# A nanobody against an excisionase-family protein from Kytococcus

The target was an excisionase-family DNA binding domain-containing protein from Kytococcus, possibly one domain of it: MSTQIPTPSRDWLAPDAAAEHLNVSPRTLRRMVSEGRIPAYRLGPRLIRFDVADLDAALRPIPTVGGGAR

The starting nanobody was: QVQLQESGGGLVQPGGSLRLSCAASGDISSIIAVGWYRQAPGHQRELVAVKFSGGTIEYTESVKGRFTISRDNARKMVYLQMNSLKPEDTAVYYCNAGVERSRRTTDPLEQYWGQGTQVTVSS

This is the structural model for those sequences.
Amino acid sequence: MSTQIPTPSRDWLAPDAAAEHLNVSPRTLRRMVSEGRIPAYRLGPRLIRFDVADLDAALRPIPTVGGGAR
Amino acid sequence: QVQLQESGGGLVQPGGSLRLSCAASGDISSIIAVGWYRQAPGHQRELVAVKFSGGTIEYTESVKGRFTISRDNARKMVYLQMNSLKPEDTAVYYCNAGVERSRRTTDPLEQYWGQGTQVTVSS
């Protein structure tokens, strides 16, 4: 019994589709990029794409500190 | 460091074909996007074709159905097959690669360009 672990594929979205994925305006997406919250993959002079995994990561809540004693 | 070198340009008549090659060398293991751009005199460098990891391929509208980008990782090559060439395809063609070296939160790609190869389509 062997289950081949699939290599995760990367999915890419243009800026308008990325904004729709996050349910934010394009202006808000640009602000999130400028604030370093979402990487923007820039290729050549004008092409910008977003990795869907990074968009999904931006949707997750940041854990609060109060639950973990360390 | 990645180095890119294009070849295969030349003079061809309208309707003809050319295959451009781009040899990649150096640390190519993290190349996640490859592309071809072109620039005619007096114009901005424009996208022709791009291929991302995961299989996404995009072409500028004016070349769809005529040009095909491909990548051979074993040979460290990127190709652009250009068919049904038109005078408006005349330009210097540049190979481009995006390397993902480390996680940056703003711009994860480091970009590399070749020196260009001239394609001239003239009747």

The site centred on the target's strand residues Tyr41, Arg42, Leu43, Leu47 and Arg49, bordered by loops carrying Arg10, Trp12, Ala40 and Gly44. The binder met it with all three CDRs and part of its framework. Numbering is sequential along each chain, without an antibody scheme.

All structures and effects described here were model predictions, plausible but unverified by experiment. Each step mutated the working design, meaning the best binder up to that point.

## The strand face and CDR3

The first step combined p.Val50Arg, p.Ala97Val and p.Asp107Glu. Binder Val50 had grazed target Leu43 and Leu47, Ala97 had grazed Leu43, and Asp107 had rested on target Arg42. Modeling suggested that the binder lost much of its affinity. No reliable pose emerged. A long, charged arginine may have suited the leucine patch poorly, but no mutation could be blamed individually.

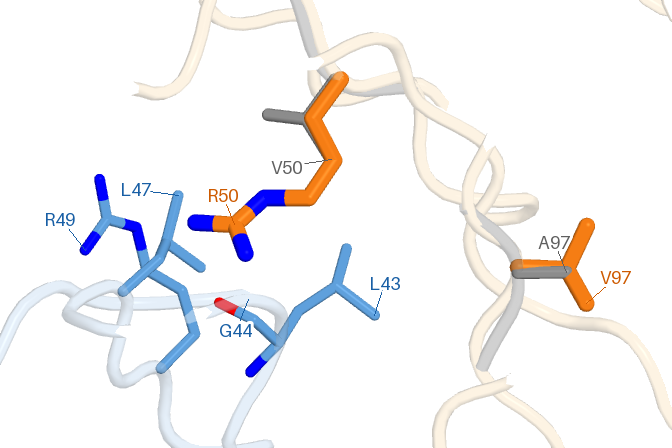
Mutations p.Val50Arg and p.Ala97Val are overlaid on the earlier pose near target Leu43, Leu47 and Arg49, with old side chains gray, new ones orange and target residues blue. Here and below, any dashes link polar atoms that lie close in one sampled model; the description keeps to bonds found in a majority of the models.

Next came p.Ala33Tyr in CDR1, where the alanine had touched target Leu43. The variant showed reduced predicted binding. The tyrosine kept that contact and hydrogen-bonded to the backbone of target Gly44, but binder Ile32, Phe52 and Ser53 lost contacts with target Tyr41, Leu47 and Trp12, respectively. Accommodating the ring probably displaced its neighbours, costing more than the new bond supplied.

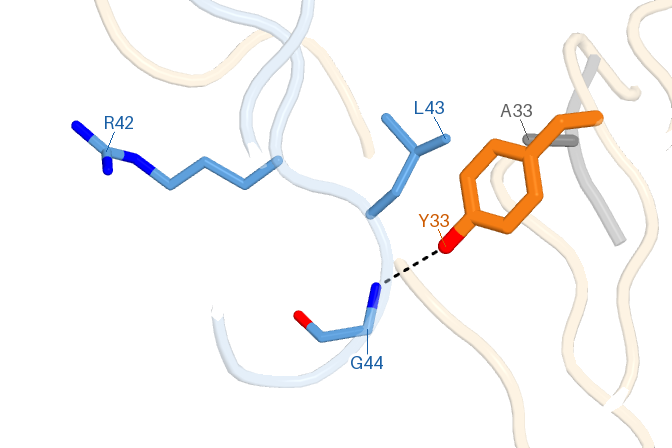
Mutation p.Ala33Tyr is shown with target Arg42, Leu43 and Gly44.

In CDR3, p.Pro108Tyr replaced a proline that had lain against target Pro39 and Tyr41. This variant gave a predicted affinity loss. The tyrosine touched the same residues and made a backbone hydrogen bond with target Ala40, while binder Thr106 lost its own. The loop seemed to have traded one bond for another, perhaps shifting to fit the ring.

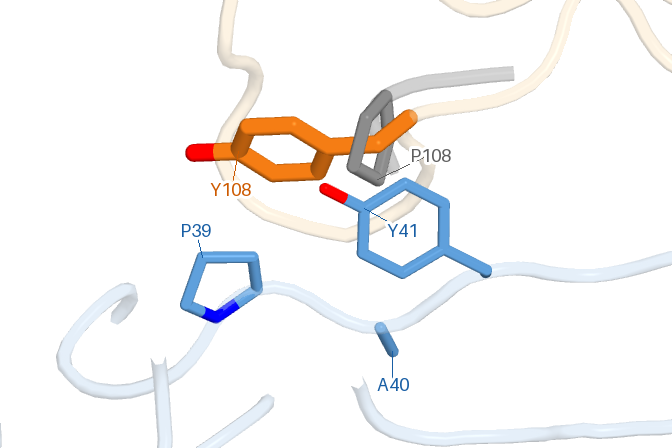
Mutation p.Pro108Tyr is shown with target Pro39, Ala40 and Tyr41.

The following step joined p.Asn96Thr, p.Pro108Gly and p.Gln111Asn. Binder Asn96 and Gln111 had touched target Leu43, Gln111 had also hydrogen-bonded to the backbone of target Arg42 and Gly44, and Pro108 had met target Pro39 and Tyr41. On evaluation, this was a tighter predicted binder, and it became the working design.

Thr96 and Asn111 preserved their predecessors' contacts, and binder Tyr37 gained packing against target Leu43. Gly108 gave up the proline's packing but bonded to the backbone of target Ala40, this time with Thr106 keeping its bond. Glycine has the backbone NH that proline lacks, without tyrosine's bulk, which may have let the loop settle closer. Credit nevertheless belonged to the three mutations together.

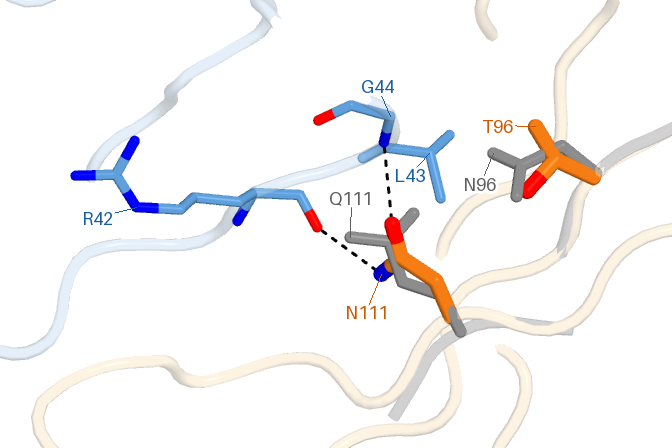
Mutations p.Gln111Asn and p.Asn96Thr are shown with target Arg42, Leu43 and Gly44.

Then came p.Gly35Asp, p.Asp107Glu and p.Leu109Arg. Binder Gly35 had skimmed target Leu43, Asp107 had lightly touched target Ala40 through Arg42, and Leu109 had leaned on target Tyr41 and Arg42. After these mutations, predicted affinity fell far below that of the working design. The model could not place the binder with confidence. An acid beside Leu43 and a positive charge beside Arg42 were both plausible, unseparated causes.

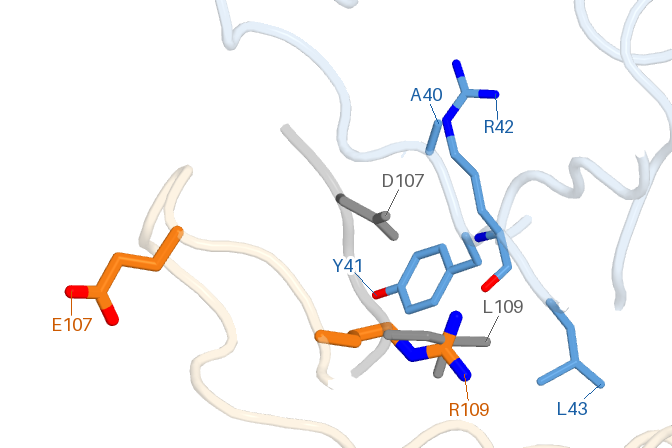
Mutations p.Leu109Arg and p.Asp107Glu are overlaid on the earlier pose near target Ala40, Tyr41, Arg42 and Leu43.

Mutation p.Thr96Met lengthened a side chain that had sat against target Leu43. The predicted result was poorer binding. Methionine still touched that leucine, but the surroundings rearranged: binder Ala33 and Val50 gained contact with it, while Tyr37 and Asn111 lost theirs. The position apparently suited a compact residue better than a longer hydrophobic one.

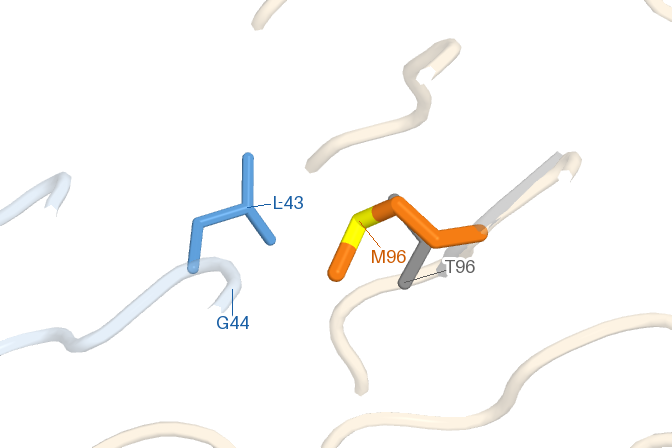
Mutation p.Thr96Met is shown with target Leu43 and Gly44.

Mutation p.Arg103Ser altered a CDR3 residue with no consistent target contact. Modeling suggested that the binder retained about the same affinity, and the working design kept its arginine. Serine found no partner either, so this side chain probably contributed little.

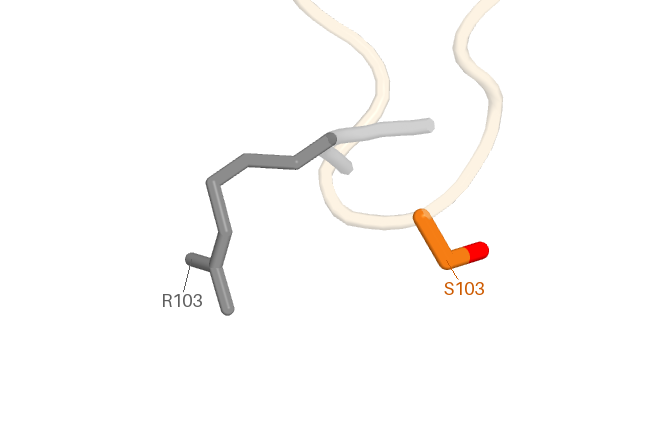
Mutation p.Arg103Ser is shown with no target residue near enough to draw.

## Around the target's Trp12 and Tyr41

The next step grouped p.Phe52Tyr, p.Glu100Ser and p.Asp107Ile. Binder Phe52 had nestled against target Trp12, Leu47 and Arg49. Glu100 had formed a salt bridge with target Arg10 and both hydrogen-bonded to and packed against target Tyr41, while Asp107 had brushed target Ala40 through Arg42. The variant showed greatly reduced predicted binding and had no dependable pose. Serine could not have supplied the salt bridge, though the other mutations may also have mattered.

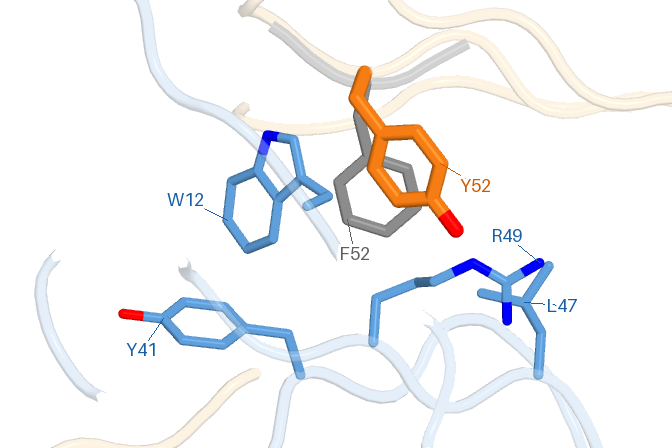
Mutation p.Phe52Tyr is overlaid on the earlier pose among target Trp12, Tyr41, Leu47 and Arg49.

With p.Gly98Arg, a long side chain replaced a glycine that had only just reached target Leu43. This gave a large predicted affinity loss, with no trustworthy complex to inspect. There was probably too little room for arginine, or its charge was unwelcome beside the leucine.

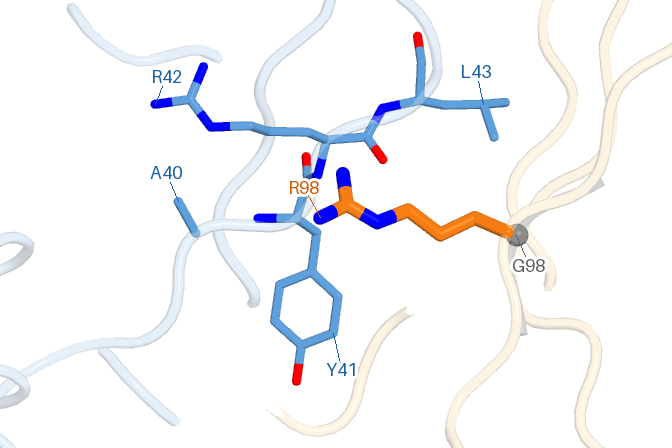
Mutation p.Gly98Arg is overlaid on the earlier pose near target Ala40, Tyr41, Arg42 and Leu43.

Mutations p.Ile32Phe, p.Gly54Arg and p.Glu100Asp came together. Binder Ile32 had touched target Trp12 and Tyr41, Gly54 had grazed target Ser9 and Arg10, and Glu100 had engaged Arg10 and Tyr41. The combination was evaluated as a looser predicted binder than the working design.

Arg54 gained a salt bridge with target Asp51, but Phe32 and Asp100 kept only target Tyr41. The shorter acid presumably could not reach Arg10. Binder Ser53 also lost its backbone bond to target Trp12, as did Thr106 and Gly108 to target Ala40. The new ion pair apparently did not offset these losses.

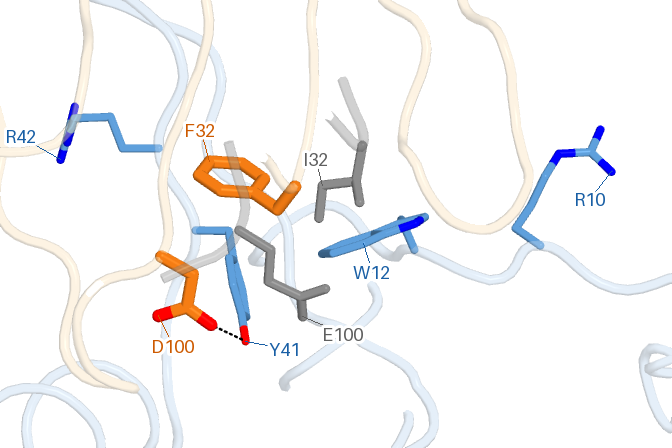
Mutations p.Ile32Phe and p.Glu100Asp are shown with target Arg10, Trp12, Tyr41 and Arg42.

Mutation p.Thr106Arg changed a residue that had held target Ala40 through its backbone. Afterward, predicted affinity was about level with the working design, which stayed as it was. Arginine preserved that bond, packed against target Ser34 and hydrogen-bonded to its backbone, while binder Arg104 reached target Pro39 and Tyr41. These additions brought no evident benefit, suggesting that the backbone bond mattered more here than the side chain.

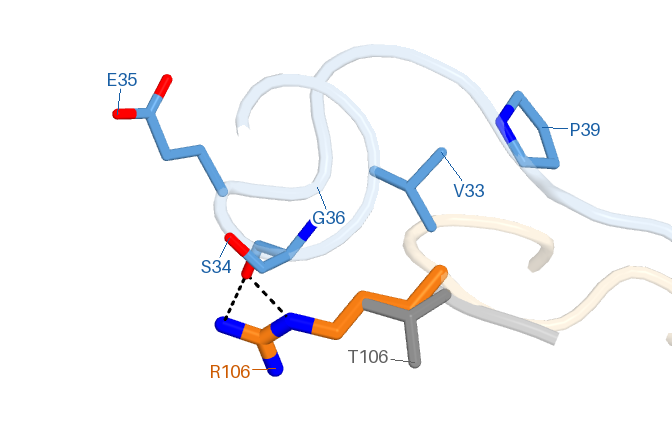
Mutation p.Thr106Arg is shown with target Val33, Ser34, Glu35, Gly36 and Pro39.

Another step combined p.Phe52Tyr, p.Thr106Val and p.Leu109Gly. Binder Phe52 had contacted target Trp12, Leu47 and Arg49, Thr106 had bonded to target Ala40, and Leu109 had covered target Tyr41 and Arg42. The predicted verdict was much poorer binding, with no settled pose. Removing the leucine's packing or adding a hydroxyl at position 52 could each have hurt, but neither was tested alone.

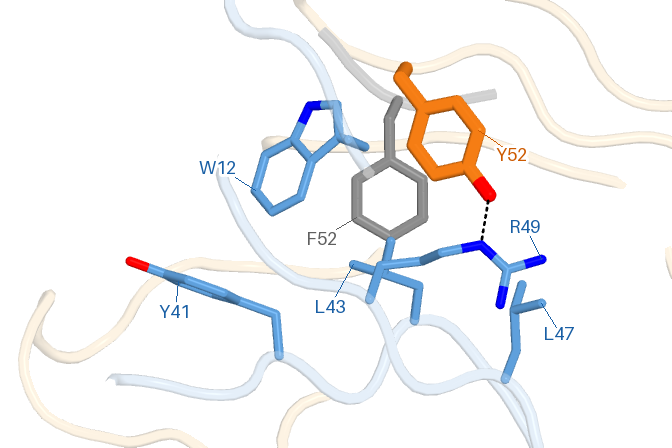
Mutation p.Phe52Tyr is shown with target Trp12, Tyr41, Leu43, Leu47 and Arg49.

## Facing the target's Leu43

Mutation p.Gly35Val added a branched side chain where the binder had barely met target Leu43. Modeling suggested a steep loss of affinity. Valine did pack against that leucine, but binder Thr96 lost contact with it, Phe52 left target Leu47, and Ser53 lost its bond to target Trp12. Binder Arg103 also approached the like-charged target Arg10. Together with the earlier aspartate variant, this suggested that position 35 had little spare room.

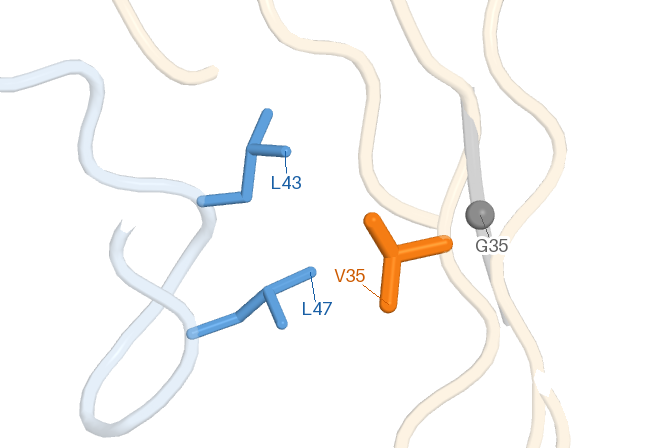
Mutation p.Gly35Val is shown with target Leu43 and Leu47.

Mutation p.Ala97Pro replaced another residue in slight contact with target Leu43. The variant showed sharply reduced predicted binding, and its placement was uncertain. Contacts offered no explanation, although proline may have distorted the backbone at the base of CDR3.

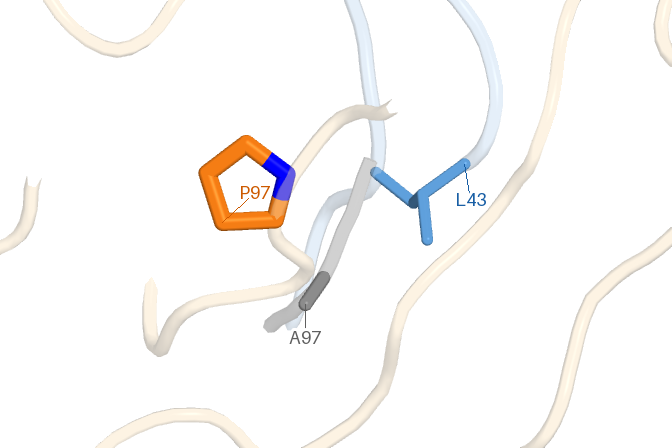
Mutation p.Ala97Pro is shown with target Leu43.

## CDR2 and the neighbouring loops

Mutations p.Val34Tyr, p.Phe52Ser and p.Glu58Asp shared a step. Binder Val34 had grazed target Leu43, Phe52 had lain against target Trp12, Leu47 and Arg49, and Glu58 had formed a salt bridge with Arg49. This variant gave a large predicted affinity loss and no credible pose. Losing the aromatic ring, shortening the acid and enlarging position 34 could all have contributed.

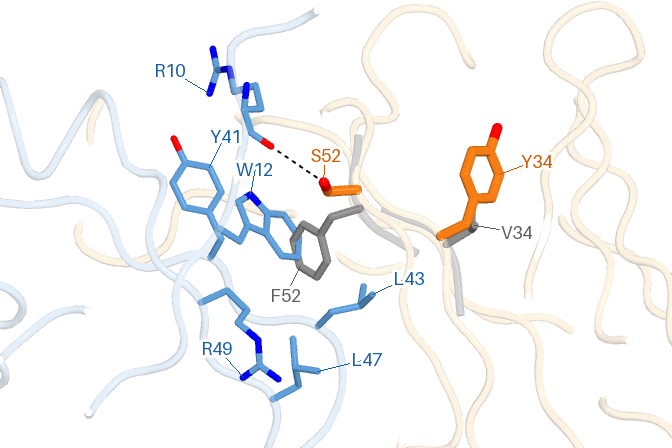
Mutations p.Phe52Ser and p.Val34Tyr are shown with target Arg10, Trp12, Tyr41, Leu43, Leu47 and Arg49.

Mutation p.Ile57Pro changed a CDR2 residue with no persistent target contact. It was evaluated as a tighter predicted binder and became the working design. Proline made no lasting contact either, so contacts did not explain the gain. It may have steadied the backbone beside binder Glu58.

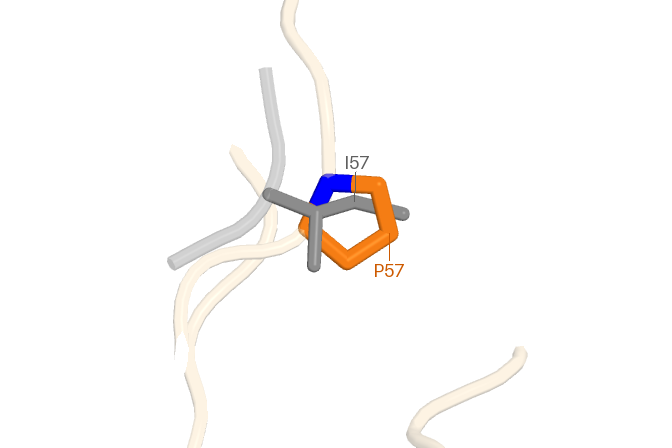
Mutation p.Ile57Pro is shown with no target residue near enough to draw.

Mutation p.Leu109Gln replaced a leucine that by then rested on target Tyr41 and Leu43. After it, predicted affinity lay far below that of the working design. Glutamine kept Tyr41 and hydrogen-bonded to the backbone of target Arg42, but no longer touched Leu43. Binder Gly108 lost its bond to target Ala40, and Arg103 drew near target Arg10. The position seemed to need hydrophobic packing, consistent with the earlier arginine and glycine combinations.

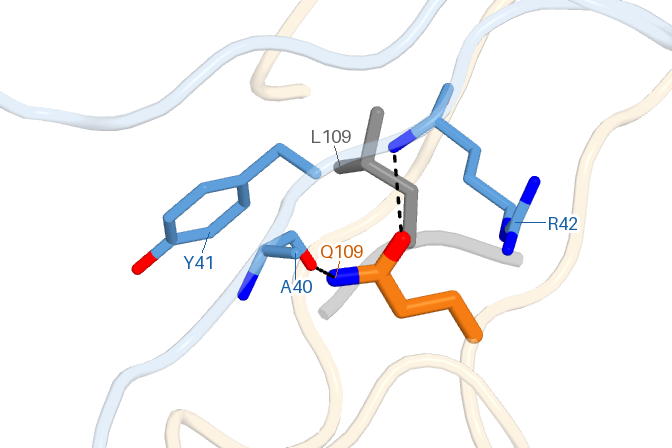
Mutation p.Leu109Gln is shown with the old binder overlaid on the new pose, near target Ala40, Tyr41 and Arg42.

Mutation p.Ser53Glu altered a residue whose backbone had hydrogen-bonded to target Trp12. The bottom line was essentially unaffected predicted binding, and the mutation was not kept. Glutamate preserved the bond, which probably depended little on the side chain.

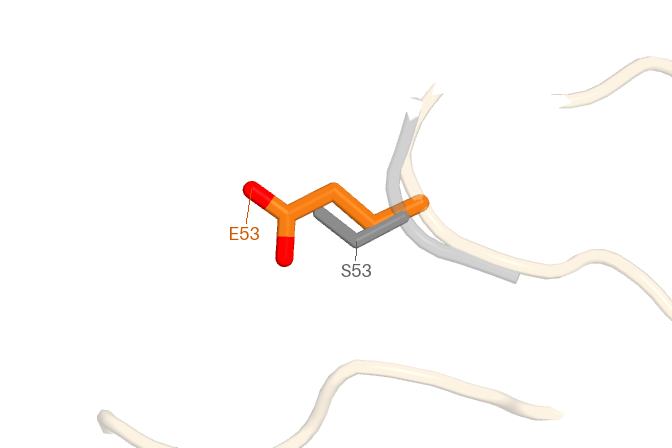
Mutation p.Ser53Glu is shown with no target residue near enough to draw.

## What the target wanted

The best design carried p.Ile57Pro, p.Asn96Thr, p.Pro108Gly and p.Gln111Asn. It had a confidently modelled interface and was predicted to bind far better than the starting nanobody.

Its sequence was: QVQLQESGGGLVQPGGSLRLSCAASGDISSIIAVGWYRQAPGHQRELVAVKFSGGTPEYTESVKGRFTISRDNARKMVYLQMNSLKPEDTAVYYCTAGVERSRRTTDGLENYWGQGTQVTVSS

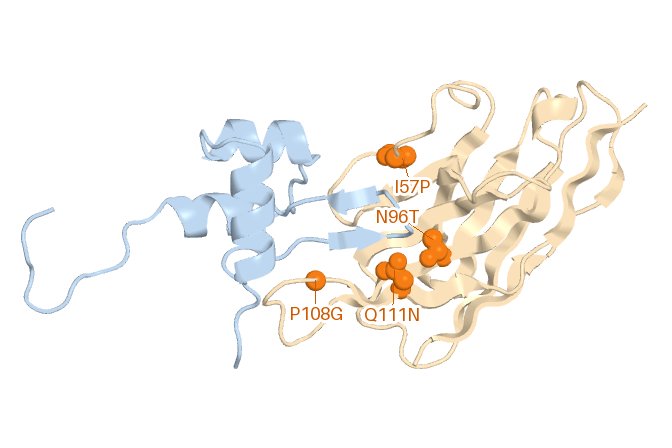
The whole final complex is shown with the target pale blue, the binder pale orange and side chains differing from the start as orange spheres.

The predictions favored a close fit around target Leu43, supplied by binder Tyr37, a compact Thr96, a hydrophobic Leu109 and Asn111, with small residues retained at 33, 35, 97 and 98. They also favored backbone recognition: binder Thr106 and Gly108 bonded to target Ala40, Asn111 to target Arg42 and Gly44, Tyr37 to target Leu43, and Ser53 to target Trp12. Proline was preferred to isoleucine at 57, while the swaps tried singly at 53, 103 and 106 made little difference.

Nonpolar binder residues Ile32, Leu47, Val50 and Phe52 together covered target Trp12, Tyr41 and Leu47. Binder Glu58 and Glu100 paired with target Arg49 and Arg10, and binder Arg104 with target Asp54. Keeping the aromatic ring and the long acids looked prudent, although none was mutated alone.

The predictions disfavored added bulk facing target Leu43, proline at binder position 97, tyrosine at 108, a polar residue at 109, and new contacts gained at the expense of the backbone bonds to target Trp12 and Ala40.